Mutations in a helical minibinder against an antirestriction protein

An aspartate at the very end of the target chain places its negative charge in the binding site, which also takes in a leucine and tyrosine patch and a stretch of helical surface. The target is an antirestriction protein from Burkholderiaceae, and the binder is a 92-residue miniprotein that meets it with helices 1 and 3.

Target sequence: MQGESFLYDWASRLSPEYTRGYWHFFNLSNGGFYAAPEMKGPVEVVYPLNYYDGKMGVEAFGIVVTLYALCHMAEIYGDDRYIARYHALRAFALQHPEQAEIFRAID

Starting binder: MEMVKRRVEIRVKFMIHRAKERMRDAGEAELEPMREELRERVREIIEEAAEENPEMREALDALYEELVADLDRKLDRFLERRKEKKEKKKKQ

Computed backbone of the complex, before any changes:
Amino acid sequence: MQGESFLYDWASRLSPEYTRGYWHFFNLSNGGFYAAPEMKGPVEVVYPLNYYDGKMGVEAFGIVVTLYALCHMAEIYGDDRYIARYHALRAFALQHPEQAEIFRAID
Amino acid sequence: MEMVKRRVEIRVKFMIHRAKERMRDAGEAELEPMREELRERVREIIEEAAEENPEMREALDALYEELVADLDRKLDRFLERRKEKKEKKKKQ
Repeated sequence: MQGESFLYDWASRLSPEYTRGYWHFFNLSNGGFYAAPEMKGPVEVVYPLNYYDGKMGVEAFGIVVTLYALCHMAEIYGDDRYIARYHALRAFALQHPEQAEIFRAID
Repeated sequence: MEMVKRRVEIRVKFMIHRAKERMRDAGEAELEPMREELRERVREIIEEAAEENPEMREALDALYEELVADLDRKLDRFLERRKEKKEKKKKQ
């Protein structure tokens, strides 16, 4: 319940193109997960706090949003499950074809 | 063991994220004192973890050095990009 709200909020912060819609969830073999909105790519991502302004595919955007949401939830709730999922997704992101853009956005 | 370090890493990451918001709007003279404040916060986070996990003192001291180096790298990049943005605005 709370996790979906965090995803929506972070997606709105990170992309002027994001509008409410359906989200798809993907479980990873290492125990992590990410969610991605049903959108057409490439997605414009603008995050002033990292001075990031670029475009990425919808999957990469979902990974970025999920990483921010997990980090935020881990801070608020102090639940080791969010911490574990954050690090699992981060490890998956290192192997992603768009890892350079992902890590620039979450820097 | 590993979870303790991961908790510290996330706390520091979120701290840096929040600090960038303040630094974006800060004046040039405020930036170095803010960086020193952040370094002190990393020390405080490490000390809290070491108090809760005394057996991990050596590992946490090593993590402190790593996190301060990472903090400095992230802030150097952030401030370089901030400076570039200001130069573009000066050109109209």

All structures here are computed, and every verdict on binding comes from a prediction of the interface, not a measurement. Each trial is compared with the parent sequence, the best design up to that point. Residues belong to the binder unless marked as the target's.

1. The mutations are R to V at position 24, in helix 1 against target L49, and R to K at position 82, in helix 3 against target Y51. Predicted affinity is higher, and both enter the parent sequence. Each keeps its partner, while E9 gains a hydrogen bond to target H87 and I10 packs against that histidine. A compact hydrophobe plausibly suits the leucine better than arginine does, but the two mutations cannot be separated.

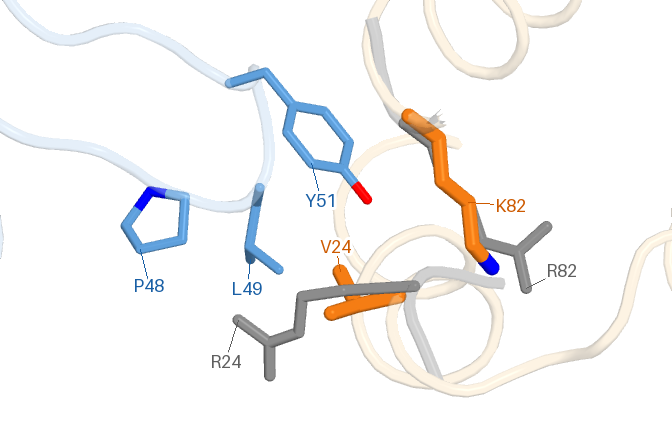
R to V at position 24 and R to K at position 82, with old side chains gray, new ones orange, and target P48, L49 and Y51 blue. Dashes in these pictures mark polar contacts in a single prediction; the text follows the consensus of the predictions, so the two can differ.

2. K to R at position 88 alters a helix 3 residue with no lasting contact to the target. Predicted affinity is essentially unchanged, and the parent sequence stays. The arginine finds no partner either.

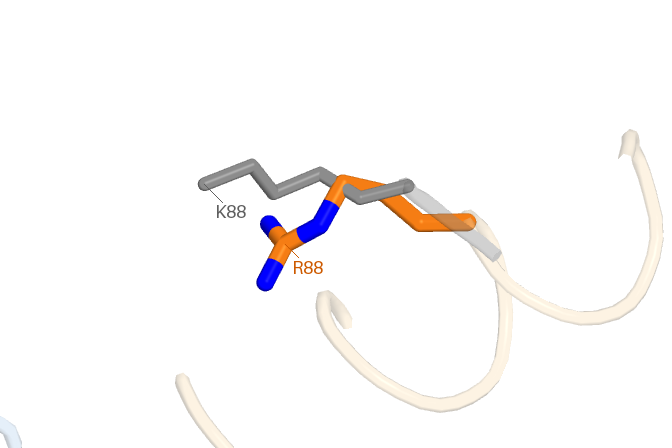
K to R at position 88, with the old binder overlaid on the new pose and no target residue near enough to draw.

3. I to M at position 10 comes with R to H at position 81. In helix 1, I10 lies against target C71, I83, Y86 and H87; in helix 3, R81 touches target Y51, hydrogen-bonds to the target N50 backbone and forms a salt bridge with target D107. The pair is computed to be unfavorable and is dropped. Methionine keeps the same neighbours, whereas histidine retains only target Y51, so the lost polar contacts are the likelier cause.

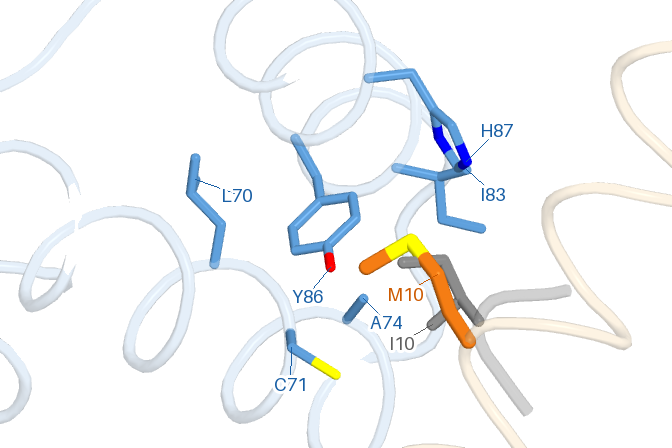
I to M at position 10, among target C71, A74, I83, Y86 and H87.

4. V to S at position 24 replaces the valine resting on target L49. Predicted affinity is lower, so valine stays. Serine makes no persistent contact, probably because it is too small and polar to cover the leucine.

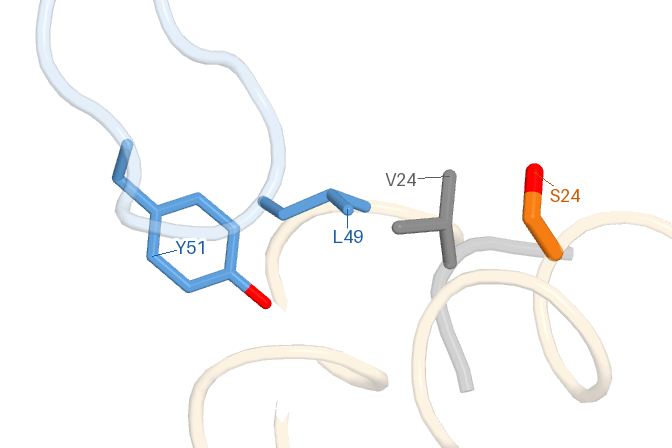
V to S at position 24, with target L49 and Y51.

5. This trial combines K to E at position 13 and R to I at position 81. K13, in helix 1, lies on target C71 and Y86 near target R90 and hydrogen-bonds to the target I106 backbone; R81 spans target N50, Y51 and D107. The variant has lower predicted affinity and is discarded. Glutamate only grazes target Y86 and I106, forming no salt bridge to the nearby arginine, and isoleucine keeps just target Y51. Either loss could be responsible.

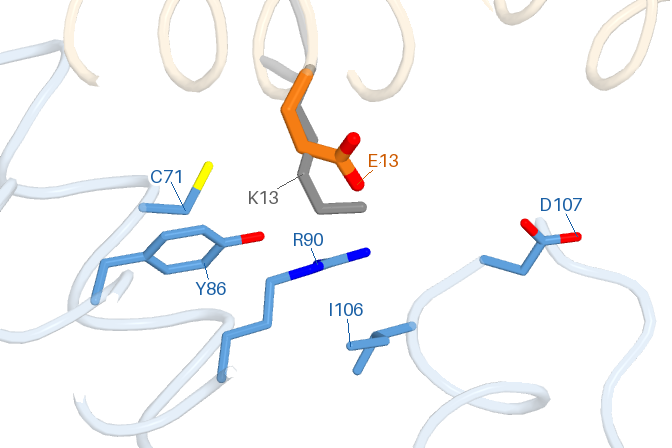
K to E at position 13, with target C71, Y86, R90, I106 and D107.

6. V to Q at position 24 changes the contact with target L49, and R to H at position 77 changes a helix 3 residue salt-bridged to target D107. Together they are computed to be unfavorable, and neither is kept. Glutamine merely brushes target P48 and L49, and histidine loses the salt bridge. The weaker packing echoes the serine result, though position 77 may contribute.

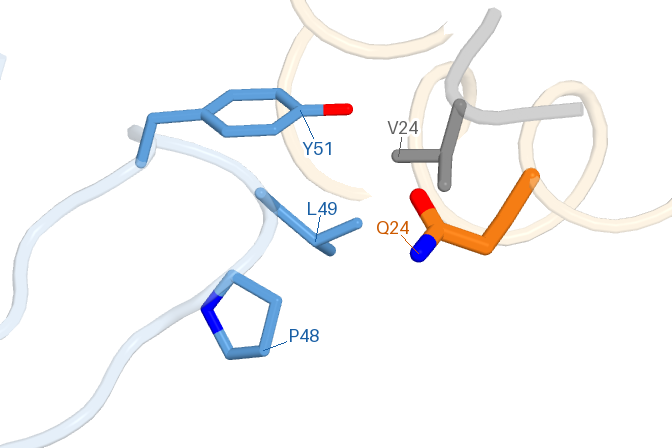
V to Q at position 24, with target P48, L49 and Y51.

7. R to L at position 6 and E to Q at position 9 both face target H87 from helix 1, where the arginine packs and the glutamate hydrogen-bonds. Predicted affinity comes out higher, and both are carried forward. L6 and Q9 each lie against the histidine, and L6 adds a backbone hydrogen bond to it. Neutral packing may suit this partly aromatic surface better than charged groups do, although neither mutation is tested alone.

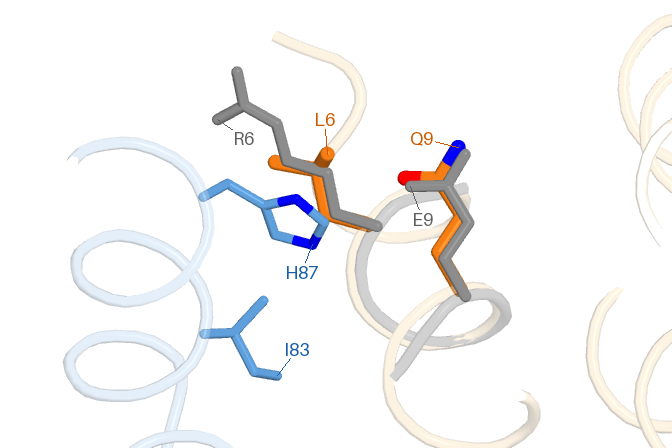
R to L at position 6 and E to Q at position 9, with target I83 and H87.

8. F to V at position 14 replaces a helix 1 ring lying across target C71, H72 and E75. Predicted affinity is much higher, and valine joins the parent sequence. It touches only target E75, and H17 loses its packing on target Y68, but R18 now forms a salt bridge with target E75. The ring may have been too bulky to let the helix settle and that charge pair form.

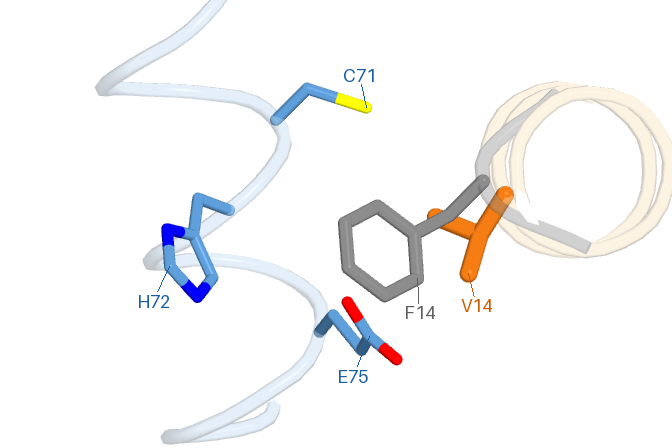
F to V at position 14, with target C71, H72 and E75.

9. I to M at position 10 returns, now with K to F at position 74. I10 currently touches target I83, Y86 and H87, while K74 in helix 3 hardly reaches target D107. The combination is computed to be favorable and becomes the parent sequence. Methionine extends over target C71, A74, I83 and Y86, and phenylalanine covers target D107. R81 also packs against that aspartate, and K82 gains a hydrogen bond to target Y51, though K13 and H17 lose theirs to target I106 and Y47. Fuller packing is a likely reason, but methionine also appeared in the unfavorable trial 3, so its own contribution is uncertain.

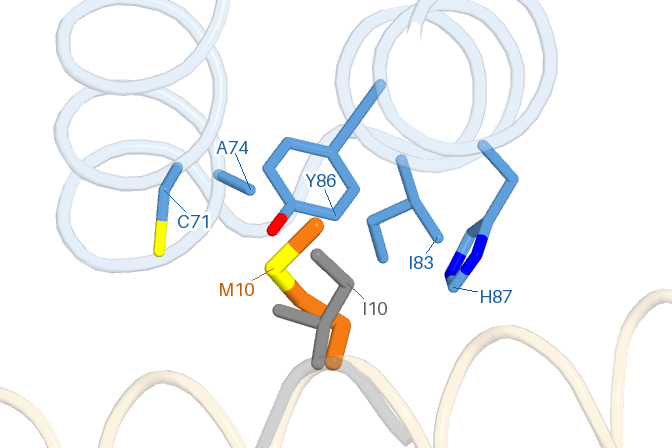
I to M at position 10, with target C71, A74, I83, Y86 and H87.

10. F to Q at position 78 and R to P at position 81 replace residues that lean on target Y51, the arginine also pairing with target D107. Predicted affinity is far lower, and the parent sequence stands. Glutamine still meets the tyrosine, but proline has no stable contact, and both the K82 hydrogen bond and the K85 packing on target Y51 disappear. Proline probably distorts helix 3 as well as removing the salt bridge.

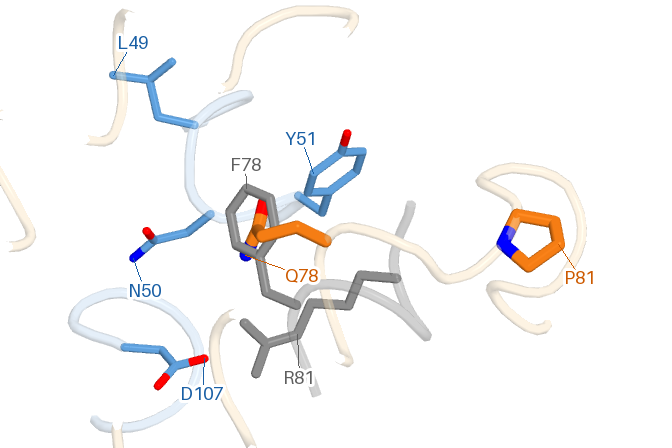
F to Q at position 78 and R to P at position 81, with target L49, N50, Y51 and D107.

11. Next are R to M at position 18, the salt-bridge partner of target E75, and K to P at position 85, which rests on target Y51. The result is computed to be unfavorable and is set aside. Methionine only skims the glutamate, and proline leaves the tyrosine. The lost charge pair, a disturbed helix 3, or both could explain it.

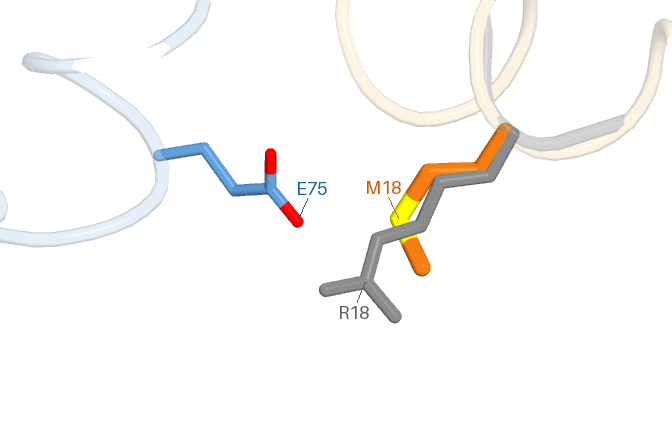
R to M at position 18, with target E75.

12. R to E at position 81 reverses the charge of a residue touching target Y51 and D107. With predicted affinity lower, arginine is retained. Glutamate keeps the tyrosine contact but loses the aspartate. As a single mutation, this is the cleanest evidence that the position prefers a positive side chain.

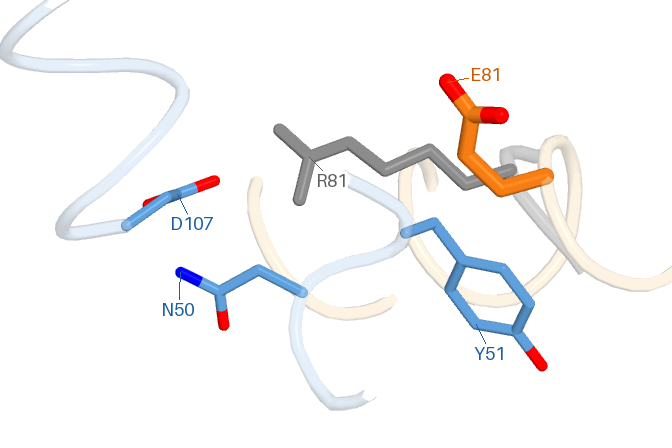
R to E at position 81, with target N50, Y51 and D107.

13. V to P at position 24 again varies the residue against target L49. It is computed to be unfavorable, and valine remains. Proline loses the leucine and scarcely reaches target Y51. As with serine and glutamine, lost packing is the likely cost, perhaps with added helix strain.

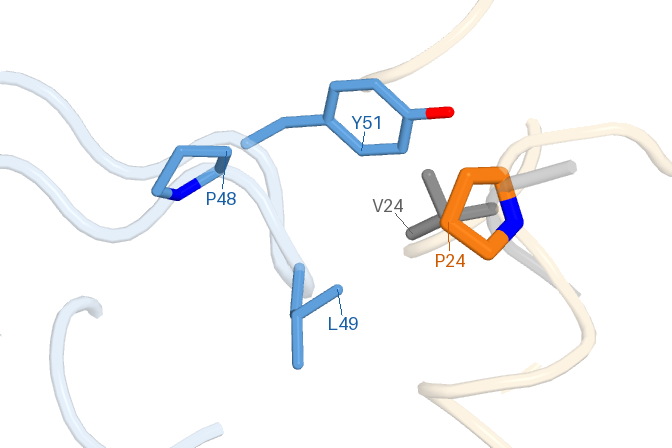
V to P at position 24, with target P48, L49 and Y51.

14. K to L at position 20 accompanies R to V at position 77. K20, in helix 1, lies on target L49 and hydrogen-bonds to the backbone of target D107, the salt-bridge partner of R77. Predicted affinity is about the same, so the parent sequence is kept. Leucine holds on to target L49, but the hydrogen bond goes, as do the salt bridges from R77 and R81. New contacts from K13 to the target I106 backbone and from V24 to target Y51 may compensate, though the contacts do not fully explain the tolerance.

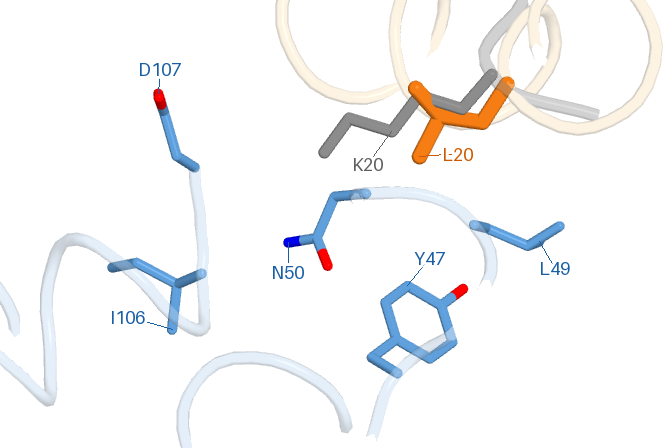
K to L at position 20, with target Y47, L49, N50, I106 and D107.

15. K to I at position 82 replaces a lysine that both packs against and hydrogen-bonds to target Y51. Predicted affinity is lower, and lysine stays. Isoleucine preserves the packing alone, suggesting that a long side chain with a polar tip fits this tyrosine better.

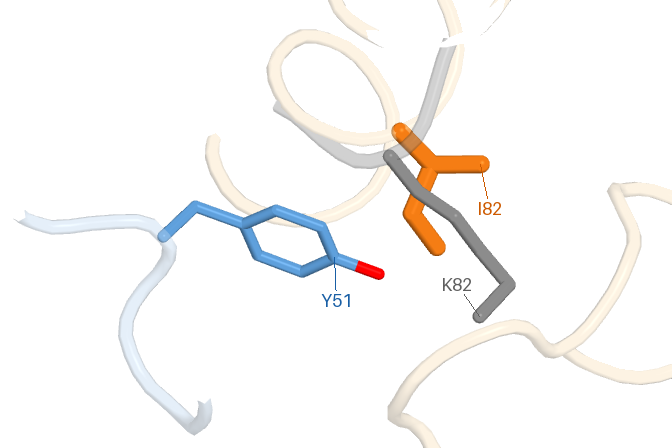
K to I at position 82, with target Y51.

16. K to R at position 13, now against target Y86 and R90, is paired with F to Y at position 78, against target Y51. The pair is computed to be roughly neutral and is not adopted. Arginine keeps the same neighbours and the same closeness to a like charge. Tyrosine spreads onto target L49 and N50 and hydrogen-bonds to that leucine's backbone, yet these added contacts bring no clear predicted gain.

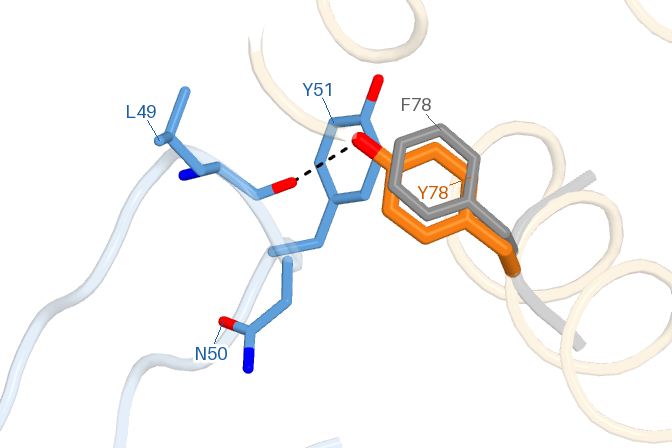
F to Y at position 78, with target L49, N50 and Y51.

17. R to Y at position 7 and R to L at position 81 replace arginines salt-bridged to target D80 and D107, from helices 1 and 3 respectively. The variant is computed to be strongly unfavorable and is dropped. Tyrosine lies on target I83, which M3 no longer touches, and leucine keeps only target Y51. Losing charge pairs in separate parts of the site probably accounts for the large effect, though the shares are unknown.

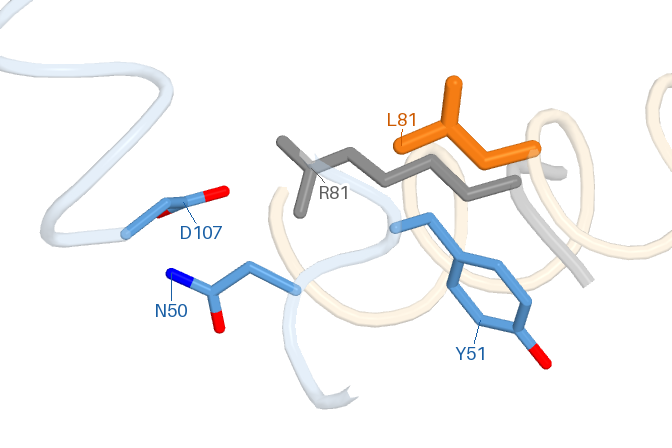
R to L at position 81, with target N50, Y51 and D107.

The best design is the parent sequence established in trial 9, with far higher predicted affinity than the start and a confidently modelled interface. It carries L6, Q9, M10, V14, V24, F74 and K82.

Final binder: MEMVKLRVQMRVKVMIHRAKERMVDAGEAELEPMREELRERVREIIEEAAEENPEMREALDALYEELVADLDRFLDRFLERKKEKKEKKKKQ

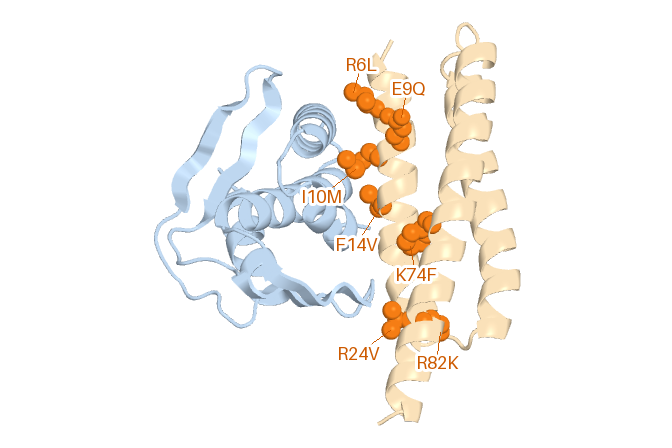
The whole final complex, with the target pale blue, the binder pale orange and the side chains that differ from the start as orange spheres.

The predictions favor a binder that combines well-fitted packing with positive charges facing the target's acidic residues. On helix 1, that means M3 and M10 around target I83, neutral L6 and Q9 on target H87, and arginines at positions 7 and 18 for target D80 and E75, although the mutations tried among these positions all came in pairs. Single mutations give firmer support to a small hydrophobe at position 14 and to valine at position 24, against target L49.

On helix 3, the favored arrangement surrounds target Y51 with an aromatic residue at position 78, a hydrogen-bonding lysine at 82 and lysine at 85, while F74, R77 and R81 meet target D107. Every variant that replaces R81 has lower predicted affinity, even though trial 14 suggests that its salt bridge can be lost in some settings. The predictions argue against a bulky ring at position 14, serine or glutamine at 24, a negative charge at 81, isoleucine at 82, and proline along the contacting stretch of either helix.